# Design review: an antibody Fv against a DUF503 domain-containing protein

The target is a DUF503 domain-containing protein from Fusobacteriaceae.

Target sequence: MYVAAVKIKIRFVISFSLKDKRMRLRSIKDKFTSKFKTQLTEVELQDNKNFTVLGFSFVTGSYSLAQSIEGKMVAYIEDNCEDEIVDIDSYIEKF

Starting Fv, numbered sequentially along each chain: VH: EVQLQESGPSLVKPSQTLSLTCSVTGVAVKLYKLNWIRKFPGNKFEYMGYINHGDEVYYNPSLKSRISFTRDTSKNQFYLKLNSVTTEDTATYYCAIEMFDIWGAGTTVTVSS VL: DVVMTQSPVSLPVSLGDQASISCRSSQSLSLGSYLNYVHWFLQKPGQSPKLLIYKASKRASGVPDRFSGSGSGTDFTFKISRVEAEDLGVYFCFQFHGRLVTFGGGTKLEIK

Predicted starting complex, target first:
Amino acid sequence: MYVAAVKIKIRFVISFSLKDKRMRLRSIKDKFTSKFKTQLTEVELQDNKNFTVLGFSFVTGSYSLAQSIEGKMVAYIEDNCEDEIVDIDSYIEKF
Amino acid sequence: EVQLQESGPSLVKPSQTLSLTCSVTGVAVKLYKLNWIRKFPGNKFEYMGYINHGDEVYYNPSLKSRISFTRDTSKNQFYLKLNSVTTEDTATYYCAIEMFDIWGAGTTVTVSS
Amino acid sequence: DVVMTQSPVSLPVSLGDQASISCRSSQSLSLGSYLNYVHWFLQKPGQSPKLLIYKASKRASGVPDRFSGSGSGTDFTFKISRVEAEDLGVYFCFQFHGRLVTFGGGTKLEIK
């Protein structure tokens, strides 16, 4: 079994209030969970107005399938978020 | 304007520790993924690894734990240490941020007796 | 171990020519993975590396539209539609594999 854990760092082009940031993130979190049935959570930089780090994890039977699923999940976030992905930190580990 | 500048010795003797500094202006290093890359003679680049906004590190396995990365967010700097250098560590060393959006100009380090 | 093979090593051109550079990965890059995108940068003598193309086909800020990239799987291409004197230098591809990054060997773009 392979475990994938992914963090996606996003930079906001326009500086928002923390309230506006959380509303914007709620939309993408809800869409992501509906699409993939997996939680998308803000895991870092929660109190920063210009950045966020979103995280998710999943399991699969193969390394190559984990890479493919990760790519689809990341592409979905990019397509449904107007802000720029500036870093992805992921690892896929045999468990 | 974001700028990165590498600094350190240009000549290091074999078996010593190479220490390099990347000084950053225009952004706060505490928010960024901070990378080290080197270019060997003959245009061969090698990724050395990163330290990120959470002080998490990644080291290229090829460097066999000879390296360590640290940062000082109050000085807006991040650092490379490479232990037990040999002539094969002669290279130009670069720092870069995030997904290599911006690079420093590089600093050339020669390892020689 | 992923190996990036870049060709040609040297590309002599006349100004105004189209230039094309190939980058091939030793492992297939699965569709849809953001981490498997190939990126391209230019290094001119004495200058910092400059990112030109990211995510296979997106131009970095301030990069002219004569620069383009394409490809998928193991084969990626970088093109200059009309070479200008300021375009001369060494072009490199690179990609992320998890947290590791691998680089092509470079292509020197030079005048015939």

All structures and effects on binding described here are computed predictions, not measurements.

## Variant 1

The binding prediction for heavy glutamate 98 to histidine with light arginine 99 to glutamine is a large loss against the starting design, the first reference. Heavy Glu98 and light Arg99 form salt bridges with target Lys9 and Asp89, respectively. The variant cannot be placed reliably on the target. Removing two charge pairs is a plausible cause, though neither edit is isolated.

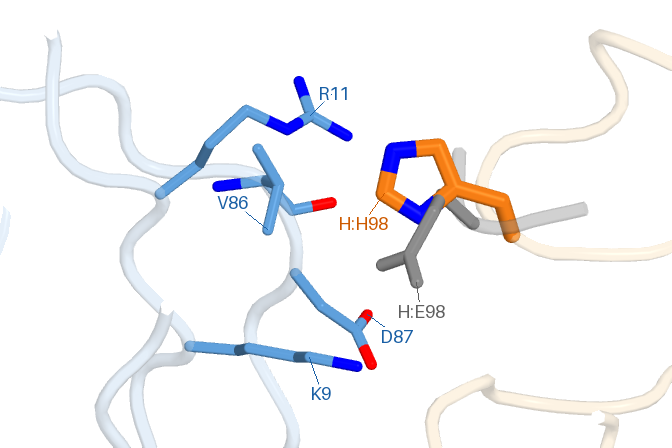
Heavy glutamate 98 (gray) to histidine (orange), with target Lys9, Arg11, Val86 and Asp87 in blue. These views use one predicted model apiece and draw its polar contacts as dashes; the text goes by what most predictions agree on, which may be fewer bonds.

## Variant 2

After heavy tyrosine 32 to methionine and light serine 33 to aspartate, the binder likely binds as before. Heavy Met32 rests against target Phe51 as the tyrosine does, suggesting that this contact needs no ring. Light 33 stays peripheral, grazing target Gln67 instead of Gly71. Neither edit is kept.

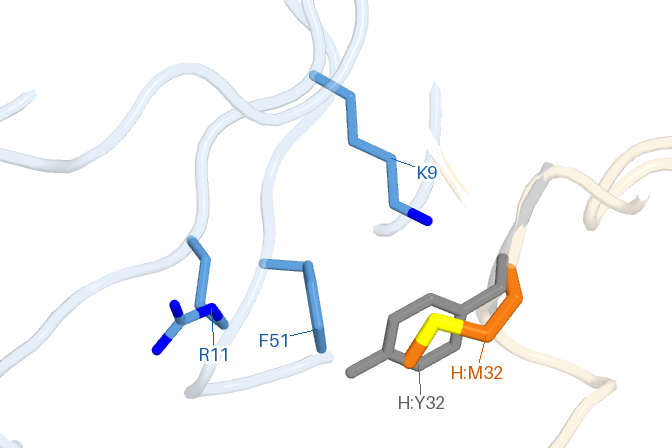
Heavy tyrosine 32 to methionine, with target Lys9, Arg11 and Phe51.

## Variant 3

Heavy glutamate 56 to arginine with light arginine 99 to serine is predicted to be indistinguishable from the reference. Heavy 56 trades its salt bridge to target Lys7 for one to target Asp89, which light 99 releases. The pose shifts, and heavy Asp101 pairs with target Arg11. The new charge pairs may offset the lost ones. The reference stands.

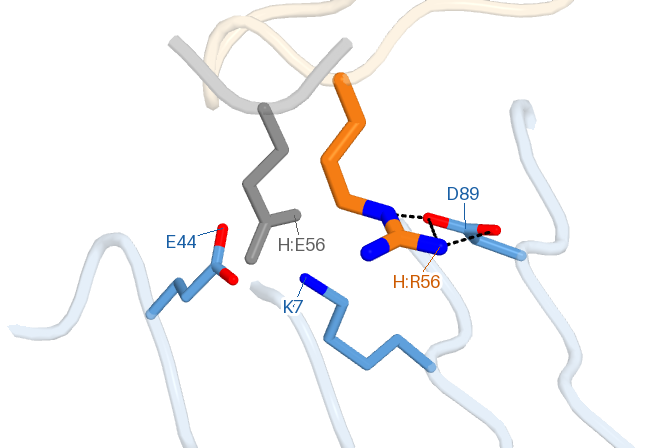
Heavy glutamate 56 to arginine, with target Lys7, Glu44 and Asp89.

## Variant 4

For heavy tyrosine 50 to phenylalanine and light tyrosine 34 to phenylalanine, predicted binding improves over the reference. Heavy 50 loses its hydrogen bond to target Asp89. Light 34, in CDR-L1, keeps target Ile88 but leaves Val74.

Elsewhere, heavy His53 gains a hydrogen bond to target Lys9, and heavy Glu56 no longer sits near the like charge of target Glu44. These adjustments may help, as may removing a hydroxyl beside nonpolar residues. Both edits enter the reference.

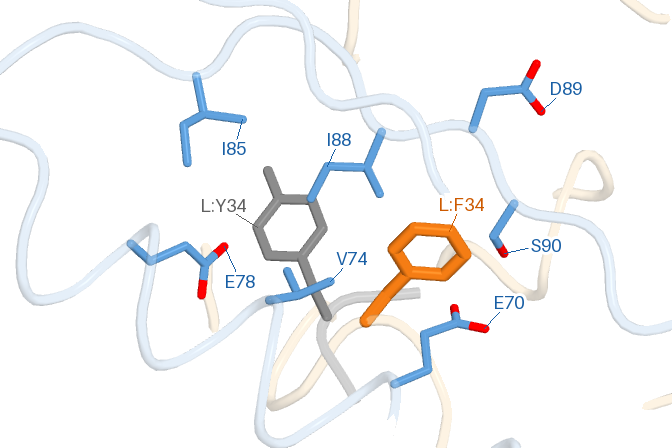
Light tyrosine 34 to phenylalanine, with target residues including Val74, Glu78 and Ile88.

## Variant 5

With heavy tyrosine 32 to tryptophan and light phenylalanine 34 to methionine, the binder is expected to grip the target about the same. The replacements preserve packing on target Phe51 and Ile88, respectively, so both sites appear to accept other hydrophobic shapes. Light Met34 adds a backbone hydrogen bond to target Glu78 without evident net benefit. Neither edit is kept.

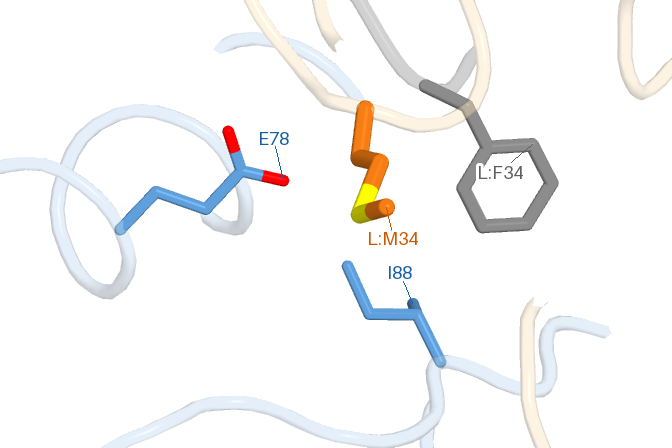
Light phenylalanine 34 to methionine, with target Glu78 and Ile88 and the old binder overlaid on the new pose.

## Variant 6

Affinity after light leucine 35 to phenylalanine and light histidine 97 to tyrosine is estimated to be higher than that of the reference. Neither original residue holds a consistent contact, nor does light Phe35 here. Light Tyr97, in CDR-L3, hydrogen-bonds to target Glu70 and packs against Glu70 and Ile88, spanning helix and strand. Light Lys55 also gains a hydrogen bond to the backbone of target Ile85.

Tyrosine's longer reach is a plausible explanation, although the edits are not separated. Both are carried forward.

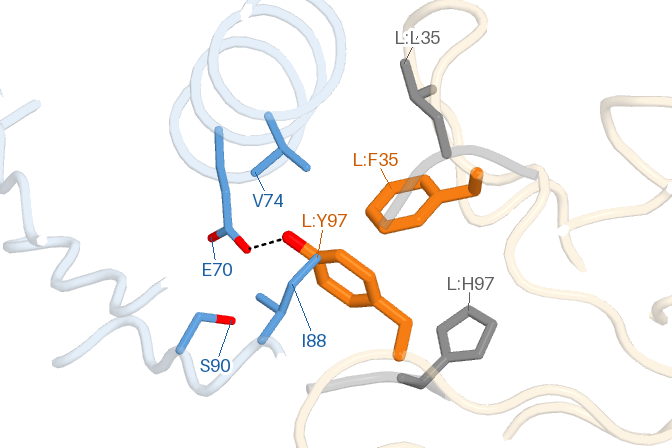
Light histidine 97 to tyrosine and leucine 35 to phenylalanine, overlaid in the new pose with target Glu70, Val74, Ile88 and Ser90.

## Variant 7

The binding prediction for heavy glycine 54 to alanine with light glycine 32 to leucine is a gain. Neither glycine engages the target steadily. Heavy Ala54 only brushes target Glu44, and light Leu32 finds no lasting partner, so their contacts do not explain the result. Replacing flexible glycines may steady CDR-H2 or CDR-L1. This variant becomes the reference.

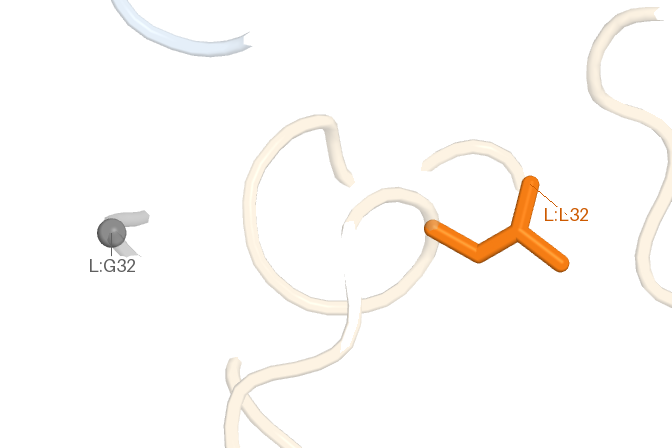
Light glycine 32 to leucine, overlaid in the new pose, with no target residue near enough to draw.

## Variant 8

After heavy leucine 31 to phenylalanine and heavy phenylalanine 50 to histidine, predicted binding is much as before. Heavy 31 keeps its backbone hydrogen bond to target Lys9 and its packing on Phe51, and the larger ring also reaches target Asn48. Heavy 50 gives up a marginal contact with target Asp89. New salt bridges to target Arg11 and Glu84 may balance packing lost on Asp87 and Glu70. The reference stands.

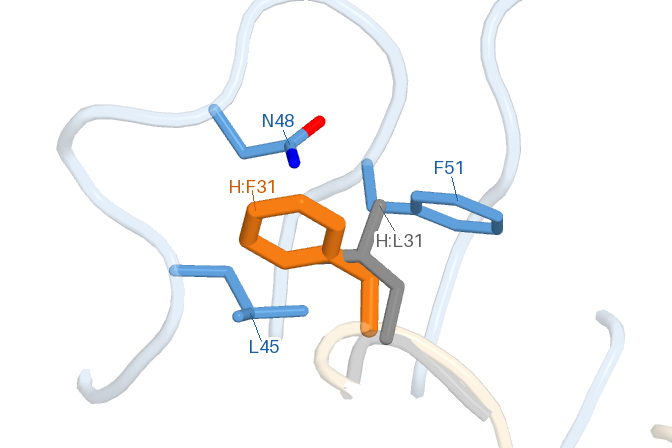
Heavy leucine 31 to phenylalanine, with target Leu45, Asn48 and Phe51.

## Variant 9

Light leucine 31 to phenylalanine with light phenylalanine 35 to asparagine is predicted to be level with the reference. Either residue at light 31 lies against target Gln67. Light Phe35 covers target Gly71 and Val74 in the current reference, and the small, polar asparagine gives this up. New salt bridges from light Lys55 and Lys58 to target Glu84 may compensate. Neither edit is kept.

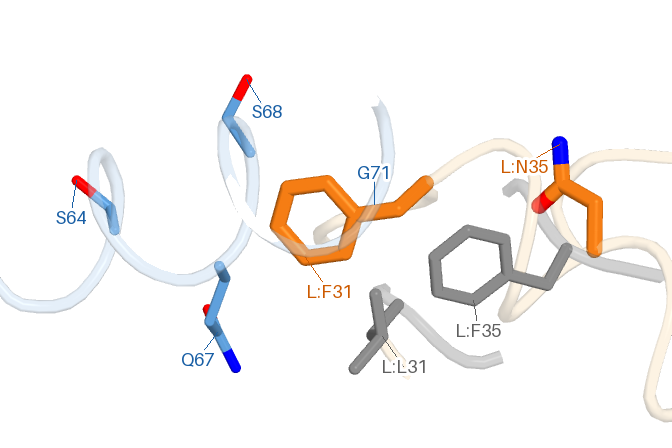
Light leucine 31 to phenylalanine and phenylalanine 35 to asparagine, overlaid in the new pose with target Ser64, Gln67, Ser68 and Gly71.

## Variant 10

For heavy lysine 33 to arginine and light tyrosine 97 to valine, computed binding holds steady. Heavy Arg33 preserves the salt bridge to target Asp87, while light Val97 loses target Glu70 and Ile88. The pose shifts, adding heavy-chain packing on target Glu44, Asn48 and Val53. The tyrosine thus appears dispensable in this combination. The reference is unchanged.

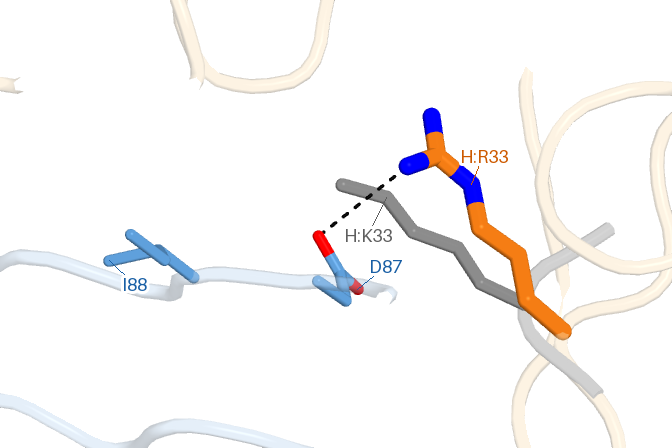
Heavy lysine 33 to arginine, with target Asp87 and Ile88.

## Variant 11

With heavy tyrosine 32 to glutamate and light arginine 99 to asparagine, the binder is expected to grip the target far worse. The edits put a charge where a ring meets target Phe51 and remove the salt bridge to target Asp89. No dependable pose emerges, and either change could be responsible. Both are dropped.

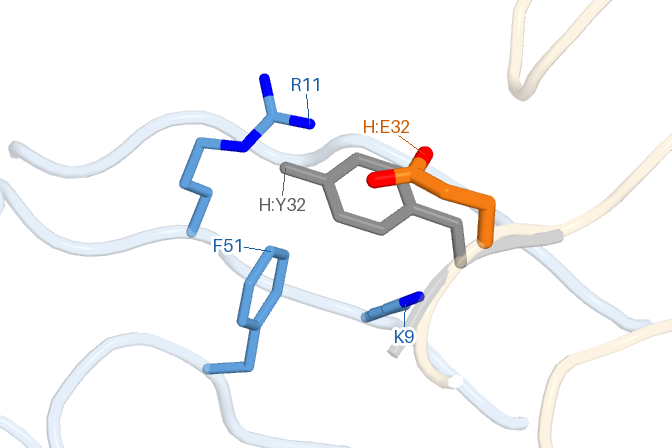
Heavy tyrosine 32 to glutamate, with target Lys9, Arg11 and Phe51.

## Variant 12

Affinity after light lysine 55 to valine and light glycine 98 to tryptophan is estimated to be far lower than that of the reference. Light Val55 loses the salt bridge to target Glu78 and the hydrogen bond to Ile85. Light Gly98 bonds backbone to backbone with target Ile88, whereas tryptophan merely grazes target Ser90 in a shifted pose. Its bulk may keep the loop off the strand. Neither edit is kept.

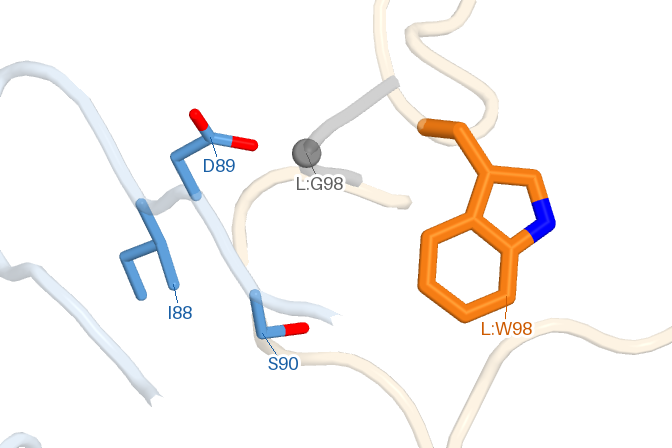
Light glycine 98 to tryptophan, with target Ile88, Asp89 and Ser90.

## Variant 13

The binding prediction for light phenylalanine 35 to tyrosine with light tyrosine 97 to leucine is a loss. As the pose shifts, light 35 moves from target Gly71 and Val74 to Ile88. Light Leu97 holds neither target Glu70 nor Ile88, and light Phe34 leaves target Gly71. Reduced coverage of the helix may explain the decline. The reference stands.

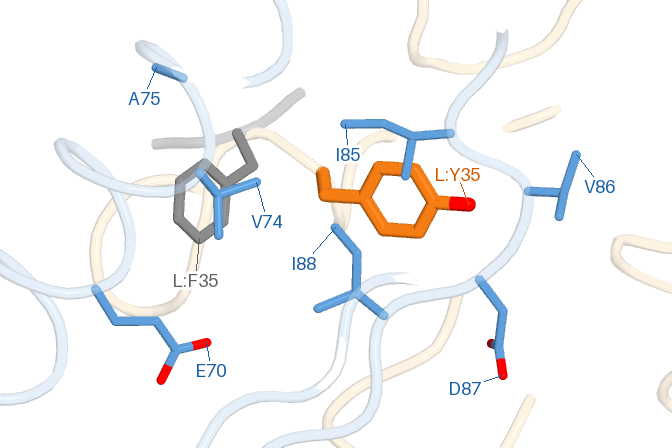
Light phenylalanine 35 to tyrosine, with target residues including Glu70, Val74 and Ile88.

## Variant 14

After light phenylalanine 35 to leucine and light tyrosine 37 to phenylalanine, the binder is predicted to bind as before. Light Leu35 still covers target Gly71 and Val74 and adds Ala75. Light Phe37 keeps target Ile88 but, lacking the hydroxyl, loses its bond to Glu78. New salt bridges from light Lys58 to target Glu78, and from light Lys55 and Lys58 to target Glu84, may make up the difference. Neither edit is kept.

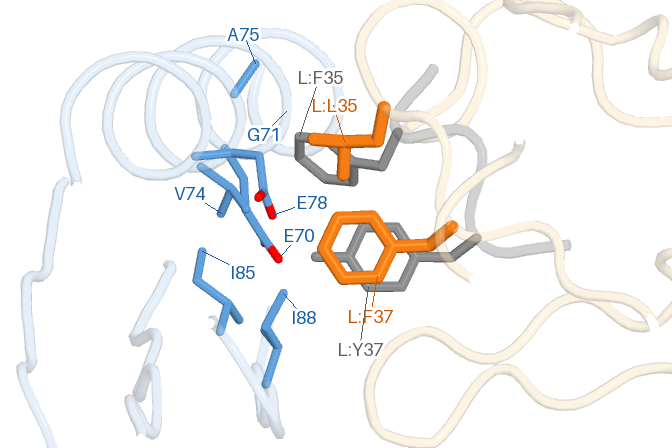
Light tyrosine 37 to phenylalanine and phenylalanine 35 to leucine, with target residues including Gly71, Val74, Glu78 and Ile88.

## Variant 15

Heavy methionine 99 to leucine with light tyrosine 97 to glutamine is predicted to bind far more loosely than the reference. Heavy Met99, in CDR-H3, lies across target Val86 and Asp87, while leucine reaches only Val86. Light Gln97 loses the tyrosine's contacts, and the altered pose takes light Tyr37 off target Glu78 and Ile88. Weakening both chains' contacts with one strand may account for the drop. The reference stands.

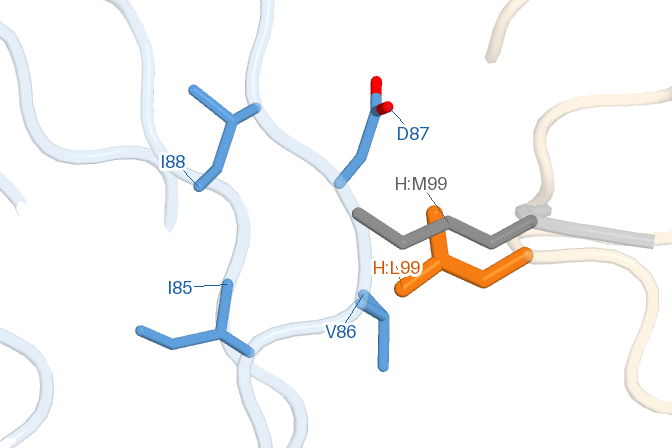
Heavy methionine 99 to leucine, with target Ile85 through Ile88.

## Variant 16

For heavy phenylalanine 50 to glutamate and heavy methionine 99 to isoleucine, modelled binding deteriorates sharply. Heavy 50 goes from skimming target Asp89 to placing a negative charge near target Asp87. Heavy Ile99 retains only a faint contact with target Val86. The pose shifts, and light Tyr37 again loses contacts. Charge repulsion and the shorter, branched side chain could both contribute. Both edits are dropped.

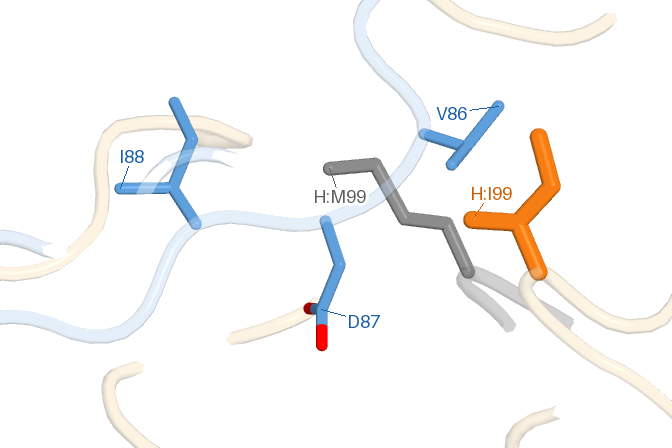
Heavy methionine 99 to isoleucine, with target Val86, Asp87 and Ile88.

## Variant 17

With light tyrosine 97 to arginine and light glycine 98 to isoleucine, the binder is expected to grip the target much less well. Light Arg97 only brushes target Gln67 and Glu70, forming no salt bridge to replace the tyrosine's hydrogen bond. Light Ile98 loses the backbone bond to target Ile88, and the pose shifts. As in variant 12, there may be little room for a side chain at light 98. Neither edit is kept.

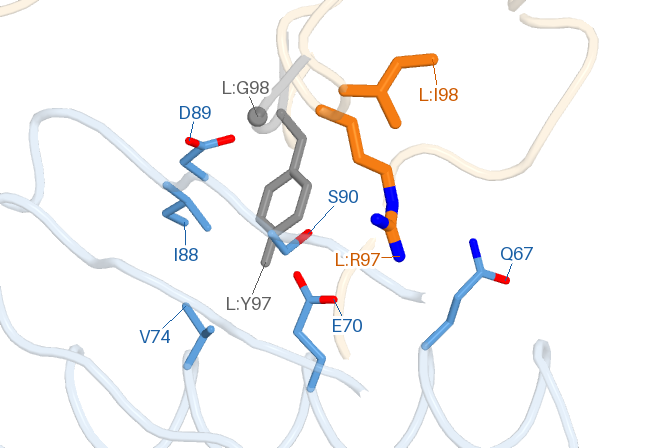
Light tyrosine 97 to arginine and glycine 98 to isoleucine, with target residues including Gln67, Glu70 and Ile88.

## The resulting design

Variant 7 is the best overall, with a confidently modelled interface and far better predicted binding than the start. Its heavy chain carries tyrosine 50 to phenylalanine and glycine 54 to alanine. Its light chain carries glycine 32 to leucine, tyrosine 34 to phenylalanine, leucine 35 to phenylalanine and histidine 97 to tyrosine.

Final Fv: VH: EVQLQESGPSLVKPSQTLSLTCSVTGVAVKLYKLNWIRKFPGNKFEYMGFINHADEVYYNPSLKSRISFTRDTSKNQFYLKLNSVTTEDTATYYCAIEMFDIWGAGTTVTVSS VL: DVVMTQSPVSLPVSLGDQASISCRSSQSLSLLSFFNYVHWFLQKPGQSPKLLIYKASKRASGVPDRFSGSGSGTDFTFKISRVEAEDLGVYFCFQFYGRLVTFGGGTKLEIK

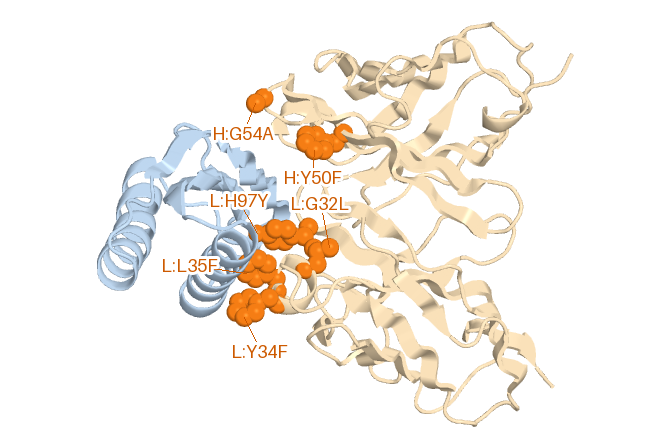
The final complex, with the target pale blue, the binder pale orange and the side chains that differ from the start as orange spheres.

## What this target wants

Every variant pairs two edits, so single-position preferences are inferences. The predictions favor complementary charges: positive at heavy 33, light 55 and light 99 for target Asp87, Glu78 and Asp89, and negative at heavy 98 for target Lys9. Losing light Arg99 is tolerated only in the variant where another arginine takes over its partner.

They also favor hydrophobic side chains at heavy 31 and 32 against target Phe51, and methionine at heavy 99 over target Val86 and Asp87. Glycine at light 98 appears to allow backbone pairing with target Ile88. Along the target helix, light Phe34, Phe35 and Tyr97 accompany predicted gains, though each is replaceable in some combination. Heavy Phe50, heavy Ala54 and light Leu32 accompany gains with little direct contact.

The predictions argue against acids at heavy 32 or 50, branched replacements for heavy Met99, bulk at light 98, and removing salt bridges without supplying others.